Our starting design was an 88-residue helical minibinder, modelled with helices 1, 3 and 4 lying against its target, a phage protein from Morganellaceae.

The target, possibly a single domain: MINNSFHLTQIIASVWGDPSDITDAIWQAGYRKPERGEKEIAALTIDIMEGVPDIVPYNLRPKNLDDILSWELNDIIFDATWSDKVTPAGVAKIILENGYQKGGE

The starting binder: SEKKINEFFEELQKQLLLYKIRILEHAGIEYNEKTLEKMAKNKVKKVSKDKNFLKLLKKFVDDEKKAKKVFKMVLVKLLREFKKVVLQ

Co-folded model of the target and the binder:
């Protein structure tokens, strides 16, 4: 069984550079936070939508729950890569510390 | 405030350069750092002269959460444009 830290590190390294590409790759690999209640999701949705300015193109706006959840991940990855001393392994560690896991599969 | 607006563009220039370097190095594309820095500075300067964007930014610059969101959205757009040029 592949170690999640190693697996995440390989994914991040393969698409290194643009945080949005990293987000997409991790999301498509099936990494998610554990399911949260409706109250928590509503609060997250409000928080994310309040930060979306009117001039954001439609194709960049969150349209559904999966978009909201992937924007949450994207925010984490942007923050993790903000410094000039960042590595794929360091980003993987931060993602795992935030509770992301590949489903029990 | 005007100070926070200037800080926004200074940080945008810094982050744009950082991510551009990462993209080019990952793709194995050679670059001159001074040339890339000048390109990032000029691009951010053009953004800072966009009257519609400045109007929007002035509404949100004192709201840290919204300013951070606007910052990330601008950066996403600029990196997408850069990738189209350098990666086809």
């Amino acid at each position: 069984m592949i170690n999640n830290s190693f697996h995440l590190t390989q994914i991040i390294a393969s698409v290194w550079g643009d945080p949005s590409d990293i987000t997409d790759a991790i999301w498509q690999a099936g990494y998610r936070k554990p399911e949260r209640g409706e109250k928590e999701i509503a609060a997250l949705t409000i928080d994310i939508m309040e930060g979306v300015p009117d001039i954001v193109p439609y194709n960049l706006r969150p349209k559904n729950l999966d978009d909201i959840l992937s924007w949450e991940l994207n925010d984490i990855i942007f923050d993790a890569t903000w410094s000039d001393k960042v590595t794929p392994a360091g980003v993987a560690k931060i993602i795992l510390e935030n509770g992301y896991q590949k489903g029990g599969e | 405030s005007e100070k926070k607006i200037n800080e926004f563009f200074e940080e945008l220039q810094k982050q744009l350069l950082l991510y551009k370097i990462r993209i080019l190095e990952h793709a194995g594309i050679e670059y001159n750092e001074k040339t890339l820095e000048k390109m990032a500075k000029n691009k951010v300067k053009k953004v800072s002269k966009d009257k519609n964007f400045l109007k929007l930014l002035k509404k949100f610059v004192d709201d840290e959460k919204k300013a951070k969101k606007v910052f990330k959205m601008v950066l996403v757009k600029l990196l997408r444009e850069f990738k189209k040029v350098v990666l086809q």

Nothing was measured at the bench, so every structure and outcome here is a computed prediction.

Binder helix 1 reached the target around Trp16 and Trp82, while helix 3 met the target loop holding Pro53. Helix 4 covered the target's Phe78 and paired lysines with its aspartates. We will compare each mutant with its parent, meaning the best design up to that point.

## L75Y

We begin on helix 4, where L75Y replaced a leucine resting against the target's Phe78. With this change, the binder's predicted hold on the target loosened sharply. The mutant could not be placed reliably, perhaps because a bulky, polar-tipped ring did not fit the leucine's space.

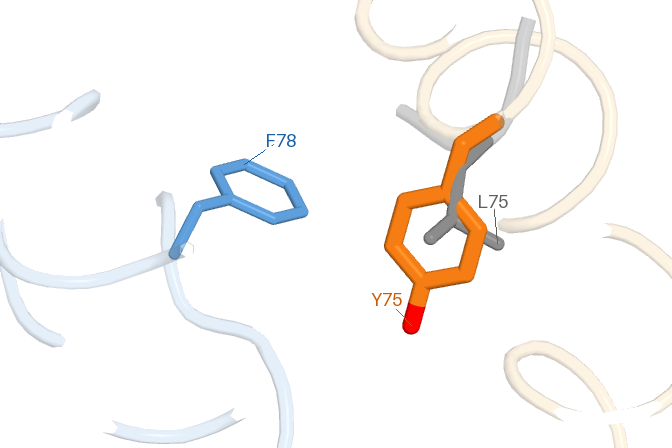
L75Y overlaid on the parent's pose beside target Phe78, with the old side chain gray, the new one orange and the target residue blue. The close-ups each come from a single predicted structure, whose polar contacts are dashed; some don't hold up in repeat predictions, and the text doesn't count them.

## K72V

K72V removed a helix 4 lysine that formed salt bridges with the target's Asp75 and Asp79 and lay against Phe78. In predicted binding, the advantage went to the parent. Valine still touched Phe78 but could not pair with the acids, suggesting that the charge mattered.

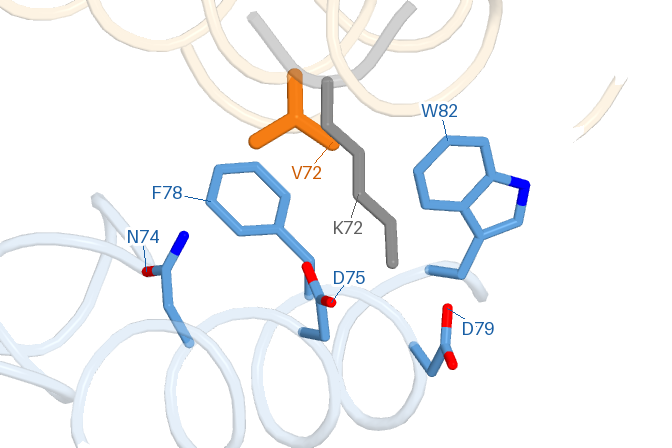
K72V among target Asn74, Asp75, Phe78, Asp79 and Trp82.

## Y19T+R22F

Y19T+R22F altered helix 1. Tyr19 had contacted the target's Pro19 and Phe78 and hydrogen-bonded to Thr81, while Arg22 lay on Trp16 and bonded to the backbone of Thr81 and Ser83. With both changes in place, computed binding fell steeply, and no dependable complex emerged. Threonine lacks tyrosine's reach and phenylalanine lacks arginine's hydrogen-bond donors, so either could have been responsible.

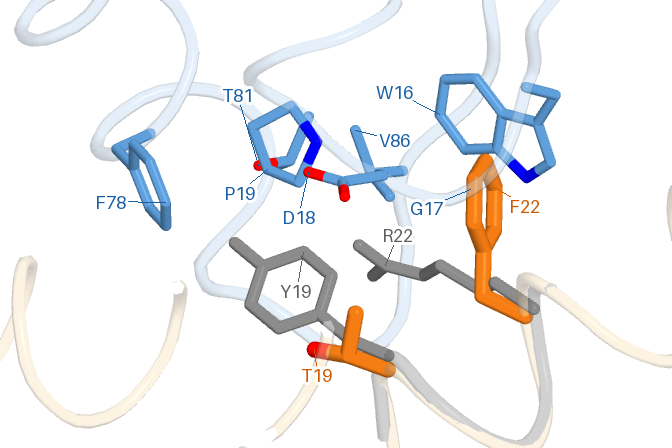
Y19T+R22F overlaid on the parent's pose, near target Trp16, Pro19, Phe78 and Thr81.

## K83L

Late in helix 4, K83L replaced a lysine paired with the target's Asp18 and Asp21. Computationally, this mutant bound far less favorably than the parent. Its placement was uncertain, plausibly because a hydrocarbon side chain offered those acids no partner.

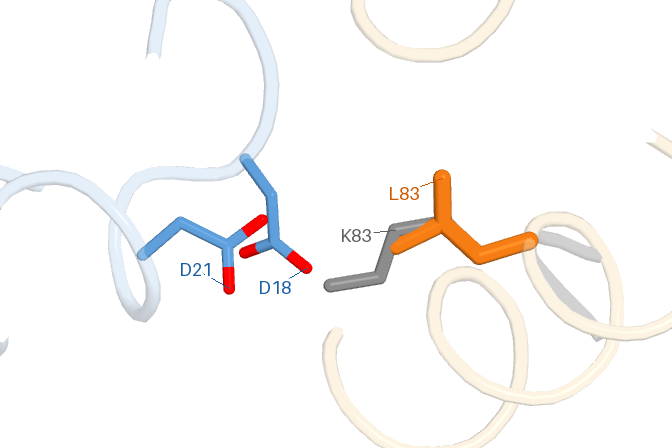
K83L superimposed on the parent's pose, with target Asp18 and Asp21.

## R22N

R22N changed only the arginine that linked helix 1 to the target's Trp16, Thr81 and Ser83. Under this change, predicted affinity moved a long way down, leaving no trustworthy binding arrangement. Asparagine can donate hydrogen bonds, but it was probably too short to reach the same backbone.

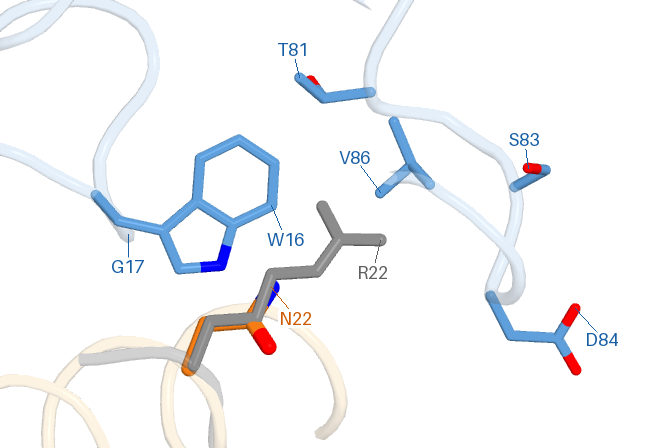
R22N overlaid on the parent's pose, near target Trp16, Thr81 and Ser83.

## K72H+L79H

K72H+L79H put two histidines into helix 4, where Lys72 had bridged the target's Asp75 and Asp79 and Leu79 had just grazed Asp18. If this pair went ahead, the parent was expected to be much the better binder. The mutant had no settled position. Mostly neutral histidine would likely weaken the salt bridges, though the two changes could not be separated here.

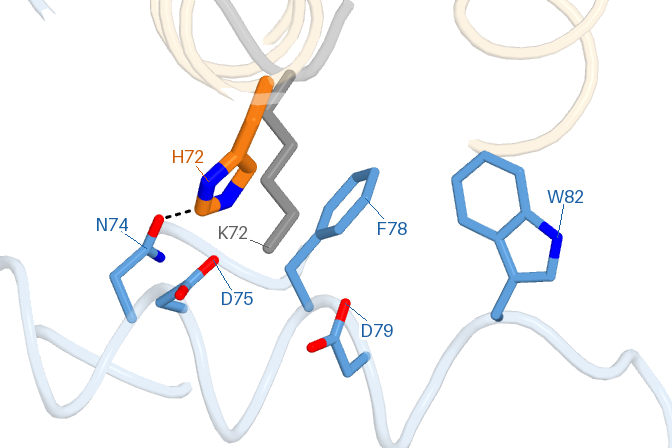
K72H with target Asp75, Phe78, Asp79 and Trp82.

## K68Y

K68Y exchanged another helix 4 lysine, this one paired with the target's Asp79. With tyrosine there, the modelled grip slackened greatly. No convincing complex formed, which suggested that this acidic patch favored a positive charge at binder position 68 as well.

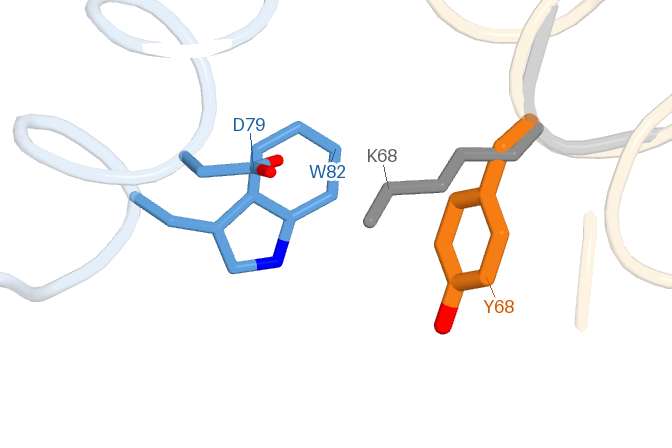
K68Y superimposed on the parent's pose, beside target Asp79 and Trp82.

## L56F

Now to helix 3, where L56F enlarged a leucine touching the target's Pro53 and Ile55. Against the parent, the predicted advantage went to the mutant by a wide margin, and it became the new parent. Phe56 sat against target Val52 and Pro53, and the binder's Phe53 also gained contact with that proline. The broader ring probably fitted this nonpolar loop better, although contacts shifted elsewhere too.

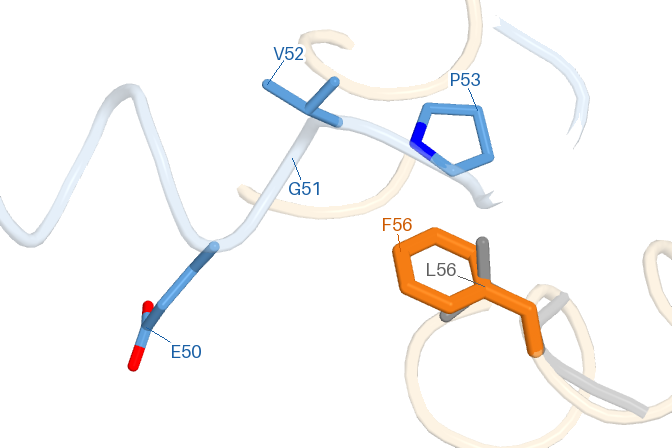
L56F near target Gly51, Val52 and Pro53, with the old binder overlaid on the new pose.

## F60K

Also on helix 3, F60K replaced a phenylalanine that only brushed the target's Glu50. With lysine in place, predicted binding rose, and the parent now carried L56F+F60K. Lys60 hydrogen-bonded to the Glu50 backbone, and its charge may have suited the acidic surroundings.

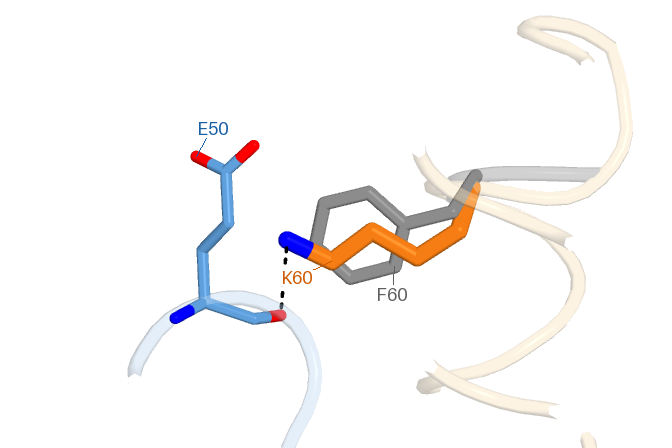
F60K beside target Glu50.

## K77Y

K77Y swapped out a helix 4 lysine lying against the target's Ile55 and Pro57. Computationally, the mutant compared very unfavorably with the parent. Tyrosine met target Pro57 and Leu60, while on helix 1, Gln15 lost its hydrogen bond to target Trp82 and His26 its packing against Ser14. The ring may have shifted how the whole binder sat.

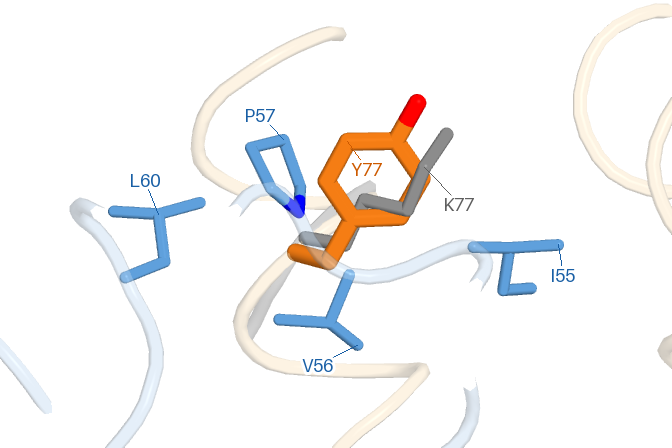
K77Y with target Ile55, Val56, Pro57 and Leu60.

## Q15H+K65I

Q15H+K65I changed a helix 1 glutamine that touched the target's Trp82 and bonded to its backbone, along with a helix 4 lysine that by now had no consistent partner. Under this pair, predicted affinity hardly moved, and the parent stayed. His15 kept the Trp82 contact without the bond, and Ile65 found no lasting contact. Either that bond was dispensable or gains elsewhere offset it.

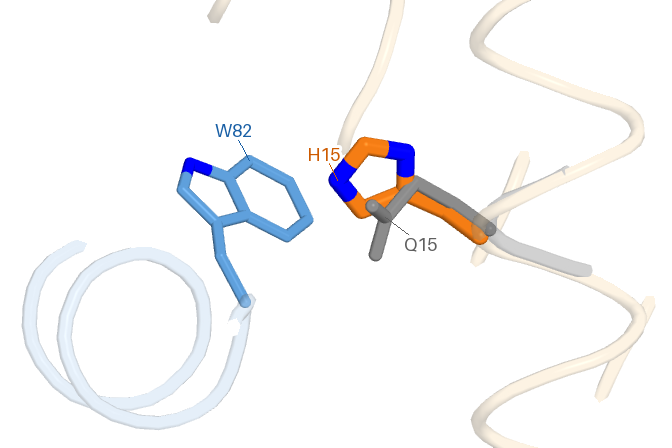
Q15H next to target Trp82.

## K65Y

K65Y replaced that same unengaged lysine on its own. If it went ahead, the mutant was expected roughly to match the parent, and it was not kept. Tyr65 hydrogen-bonded to the target's Asp47, but a bond at what was probably the rim of the interface seemed to add little.

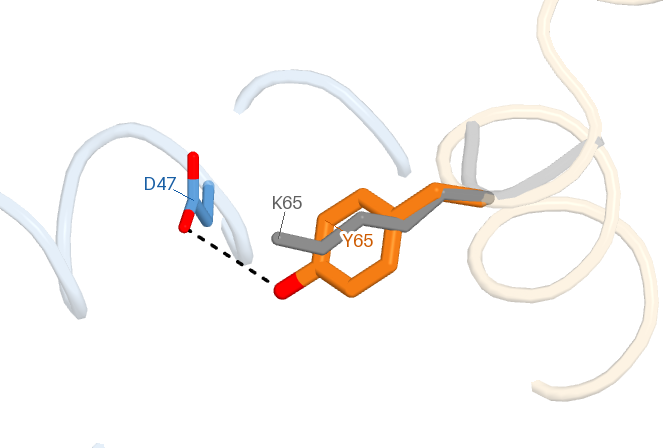
K65Y next to target Asp47.

## Y19K+K72E

Y19K+K72E removed the tyrosine on the target's Pro19, Phe78 and Thr81, and reversed the charge facing Asp75 and Asp79. With both changes, the predicted hold loosened drastically, and the binder could not be positioned with confidence. Repulsion between acids and loss of the ring's packing were both plausible causes.

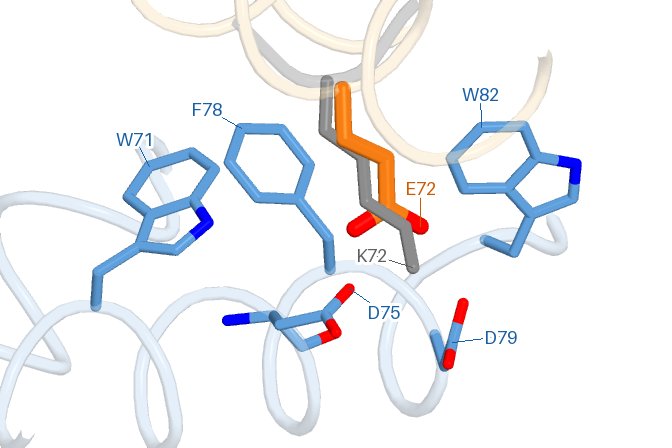
K72E overlaid on the parent's pose, among target Trp71, Asp75, Phe78, Asp79 and Trp82.

## L79H

L79H now came alone, at a helix 4 leucine that in this parent rested on the target's Asp18. In computed binding, the advantage lay heavily with the parent. No reliable arrangement appeared, so the reason was unclear, though a rigid, polar ring may have fitted poorly.

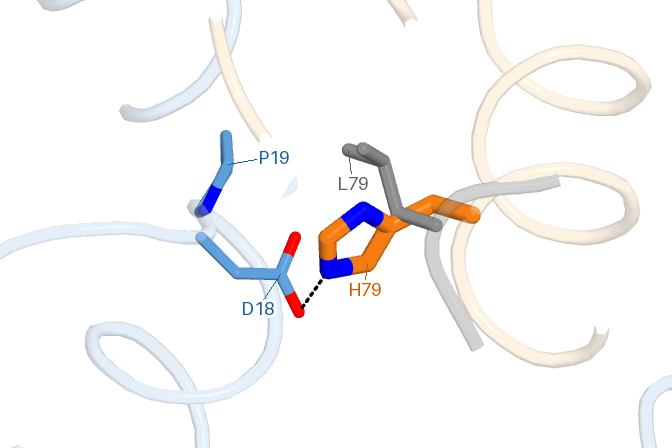
L79H beside target Asp18 and Pro19.

## K83S

K83S shortened the lysine bridging the target's Asp18 and Asp21. With serine in place, predicted binding fell. Ser83 made no persistent contact, and several helix 1 contacts rearranged. Since leucine had also lost here, the position appeared to need lysine's charge and reach.

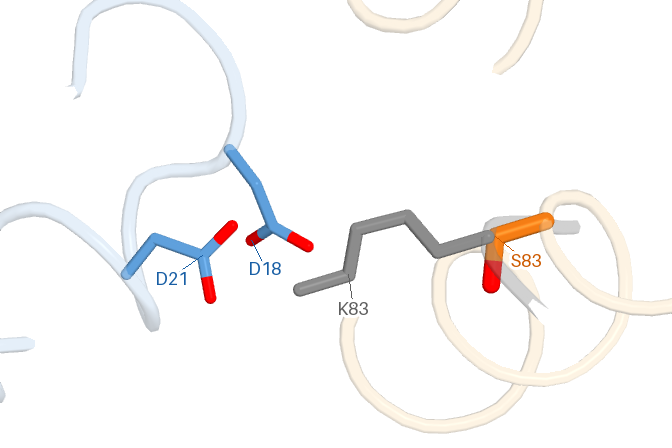
K83S with target Asp18 and Asp21.

## F71M+K77Y

F71M+K77Y combined two helix 4 changes, at a phenylalanine on the target's Trp82 and the lysine on Ile55 and Pro57. Computationally, this mutant bound more favorably than the parent, and both changes were carried forward. Met71 kept the Trp82 contact, Tyr77 met Pro57 and Leu60, and the binder's Glu11 and Leu18 gained contacts with target Trp82 and Ser83, respectively.

Recall that K77Y alone had fared badly against the same parent. Flexible methionine may have let the binder accommodate the tyrosine, but F71M was never tried by itself.

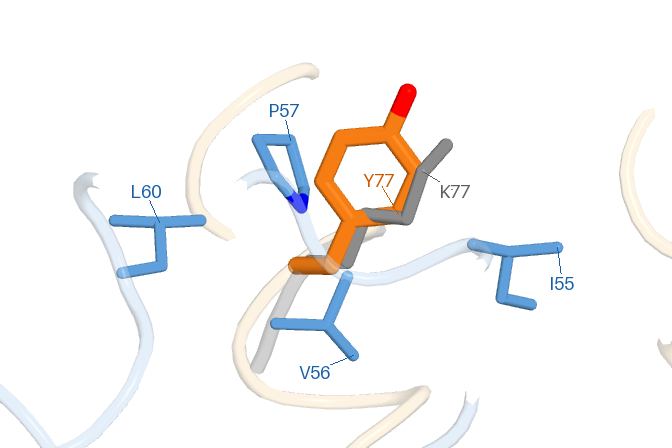
K77Y near target Ile55, Val56, Pro57 and Leu60.

## Y19W+K72Y

Y19W+K72Y replaced the tyrosine hydrogen-bonded to the target's Phe78 and Thr81 and the lysine paired with Asp75 and Asp79. Under these changes, modelled affinity dropped sharply. Both new rings found packing, and Tyr72 bonded to Asp79, but the hydrogen bonds of position 19 and the salt bridges of position 72 were gone. Aromatic bulk apparently could not make up for them.

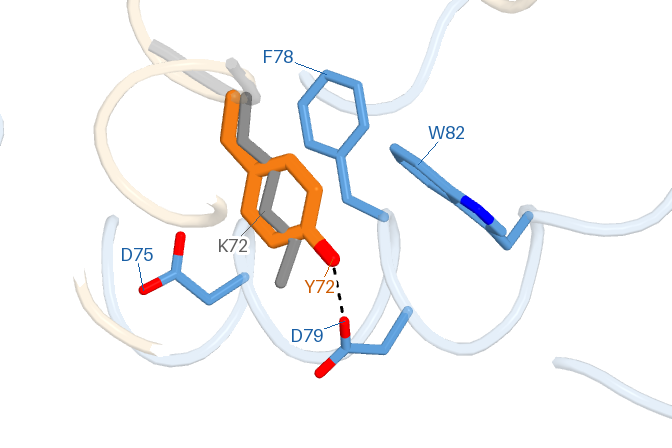
K72Y among target Asp75, Phe78, Asp79 and Trp82.

## F53R+K72S

F53R+K72S changed a helix 3 ring lying on the target's Pro53 and Ile55, together with that same acid-bridging lysine. If the pair went ahead, the parent was predicted to remain by far the stronger binder. Arg53 gained a salt bridge to target Asp54 but left Pro53, and Ser72 retained only Phe78. The losses at one or both positions probably outweighed the new bridge.

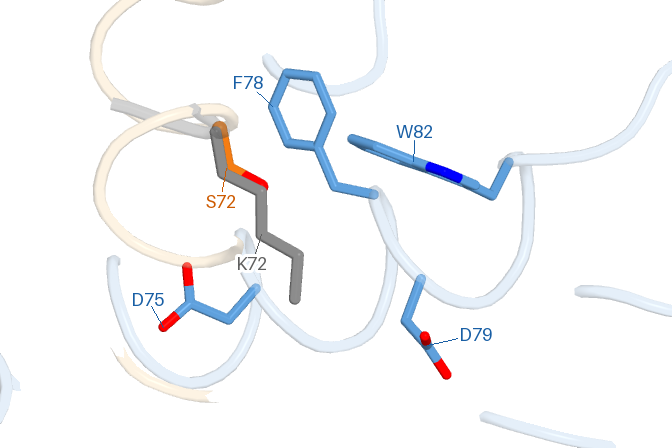
K72S with target Asp75, Phe78, Asp79 and Trp82.

## E11R

E11R reversed the charge of a helix 1 glutamate hydrogen-bonded to the target's Trp82. With arginine there, the predicted hold was essentially unchanged, and the parent was retained. Arg11 only skimmed Trp82, suggesting that the original bond contributed little.

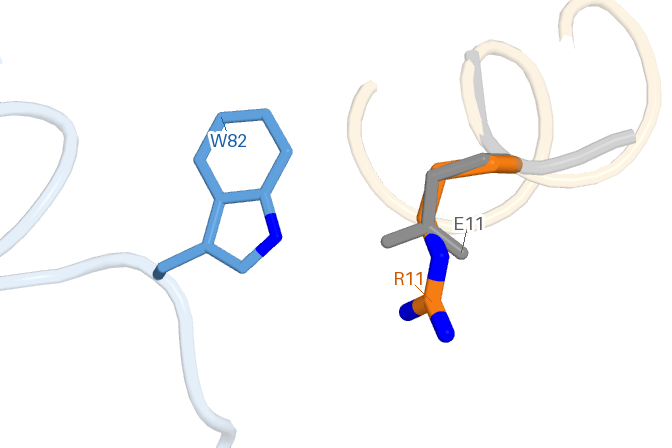
E11R beside target Trp82.

## The best design and its lessons

The best design carried L56F+F60K+F71M+K77Y. Its interface was modelled with confidence, and it was predicted to bind far better than the start.

Its sequence: SEKKINEFFEELQKQLLLYKIRILEHAGIEYNEKTLEKMAKNKVKKVSKDKNFLKFLKKKVDDEKKAKKVMKMVLVYLLREFKKVVLQ

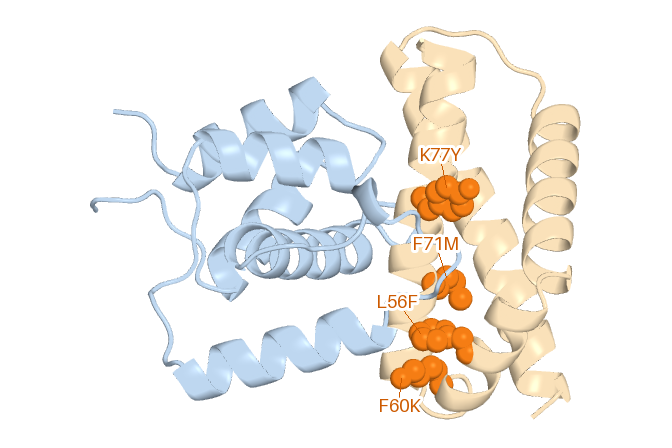
The whole final complex, with the target pale blue, the binder pale orange and the side chains that differ from the start as orange spheres.

So what did this target want? The predictions favored long, positive side chains facing its aspartates, namely binder Lys68 and Lys72 at the Asp75 and Asp79 patch, and Lys83 at Asp18 and Asp21. On helix 1, they favored Arg22 reaching the target backbone, and probably Tyr19, although that residue was only changed in pairs. On helix 3, they favored Phe56 against the target's Val52 and Pro53, probably helped by Phe53, with Lys60 near Glu50. Leucine suited binder positions 75 and 79, while positions 11, 15 and 65 tolerated the changes tried.

The predictions argued against stripping the charge from those lysines, shortening Arg22, or putting polar rings in place of those leucines. They also argued against Tyr77 unless Met71 came with it.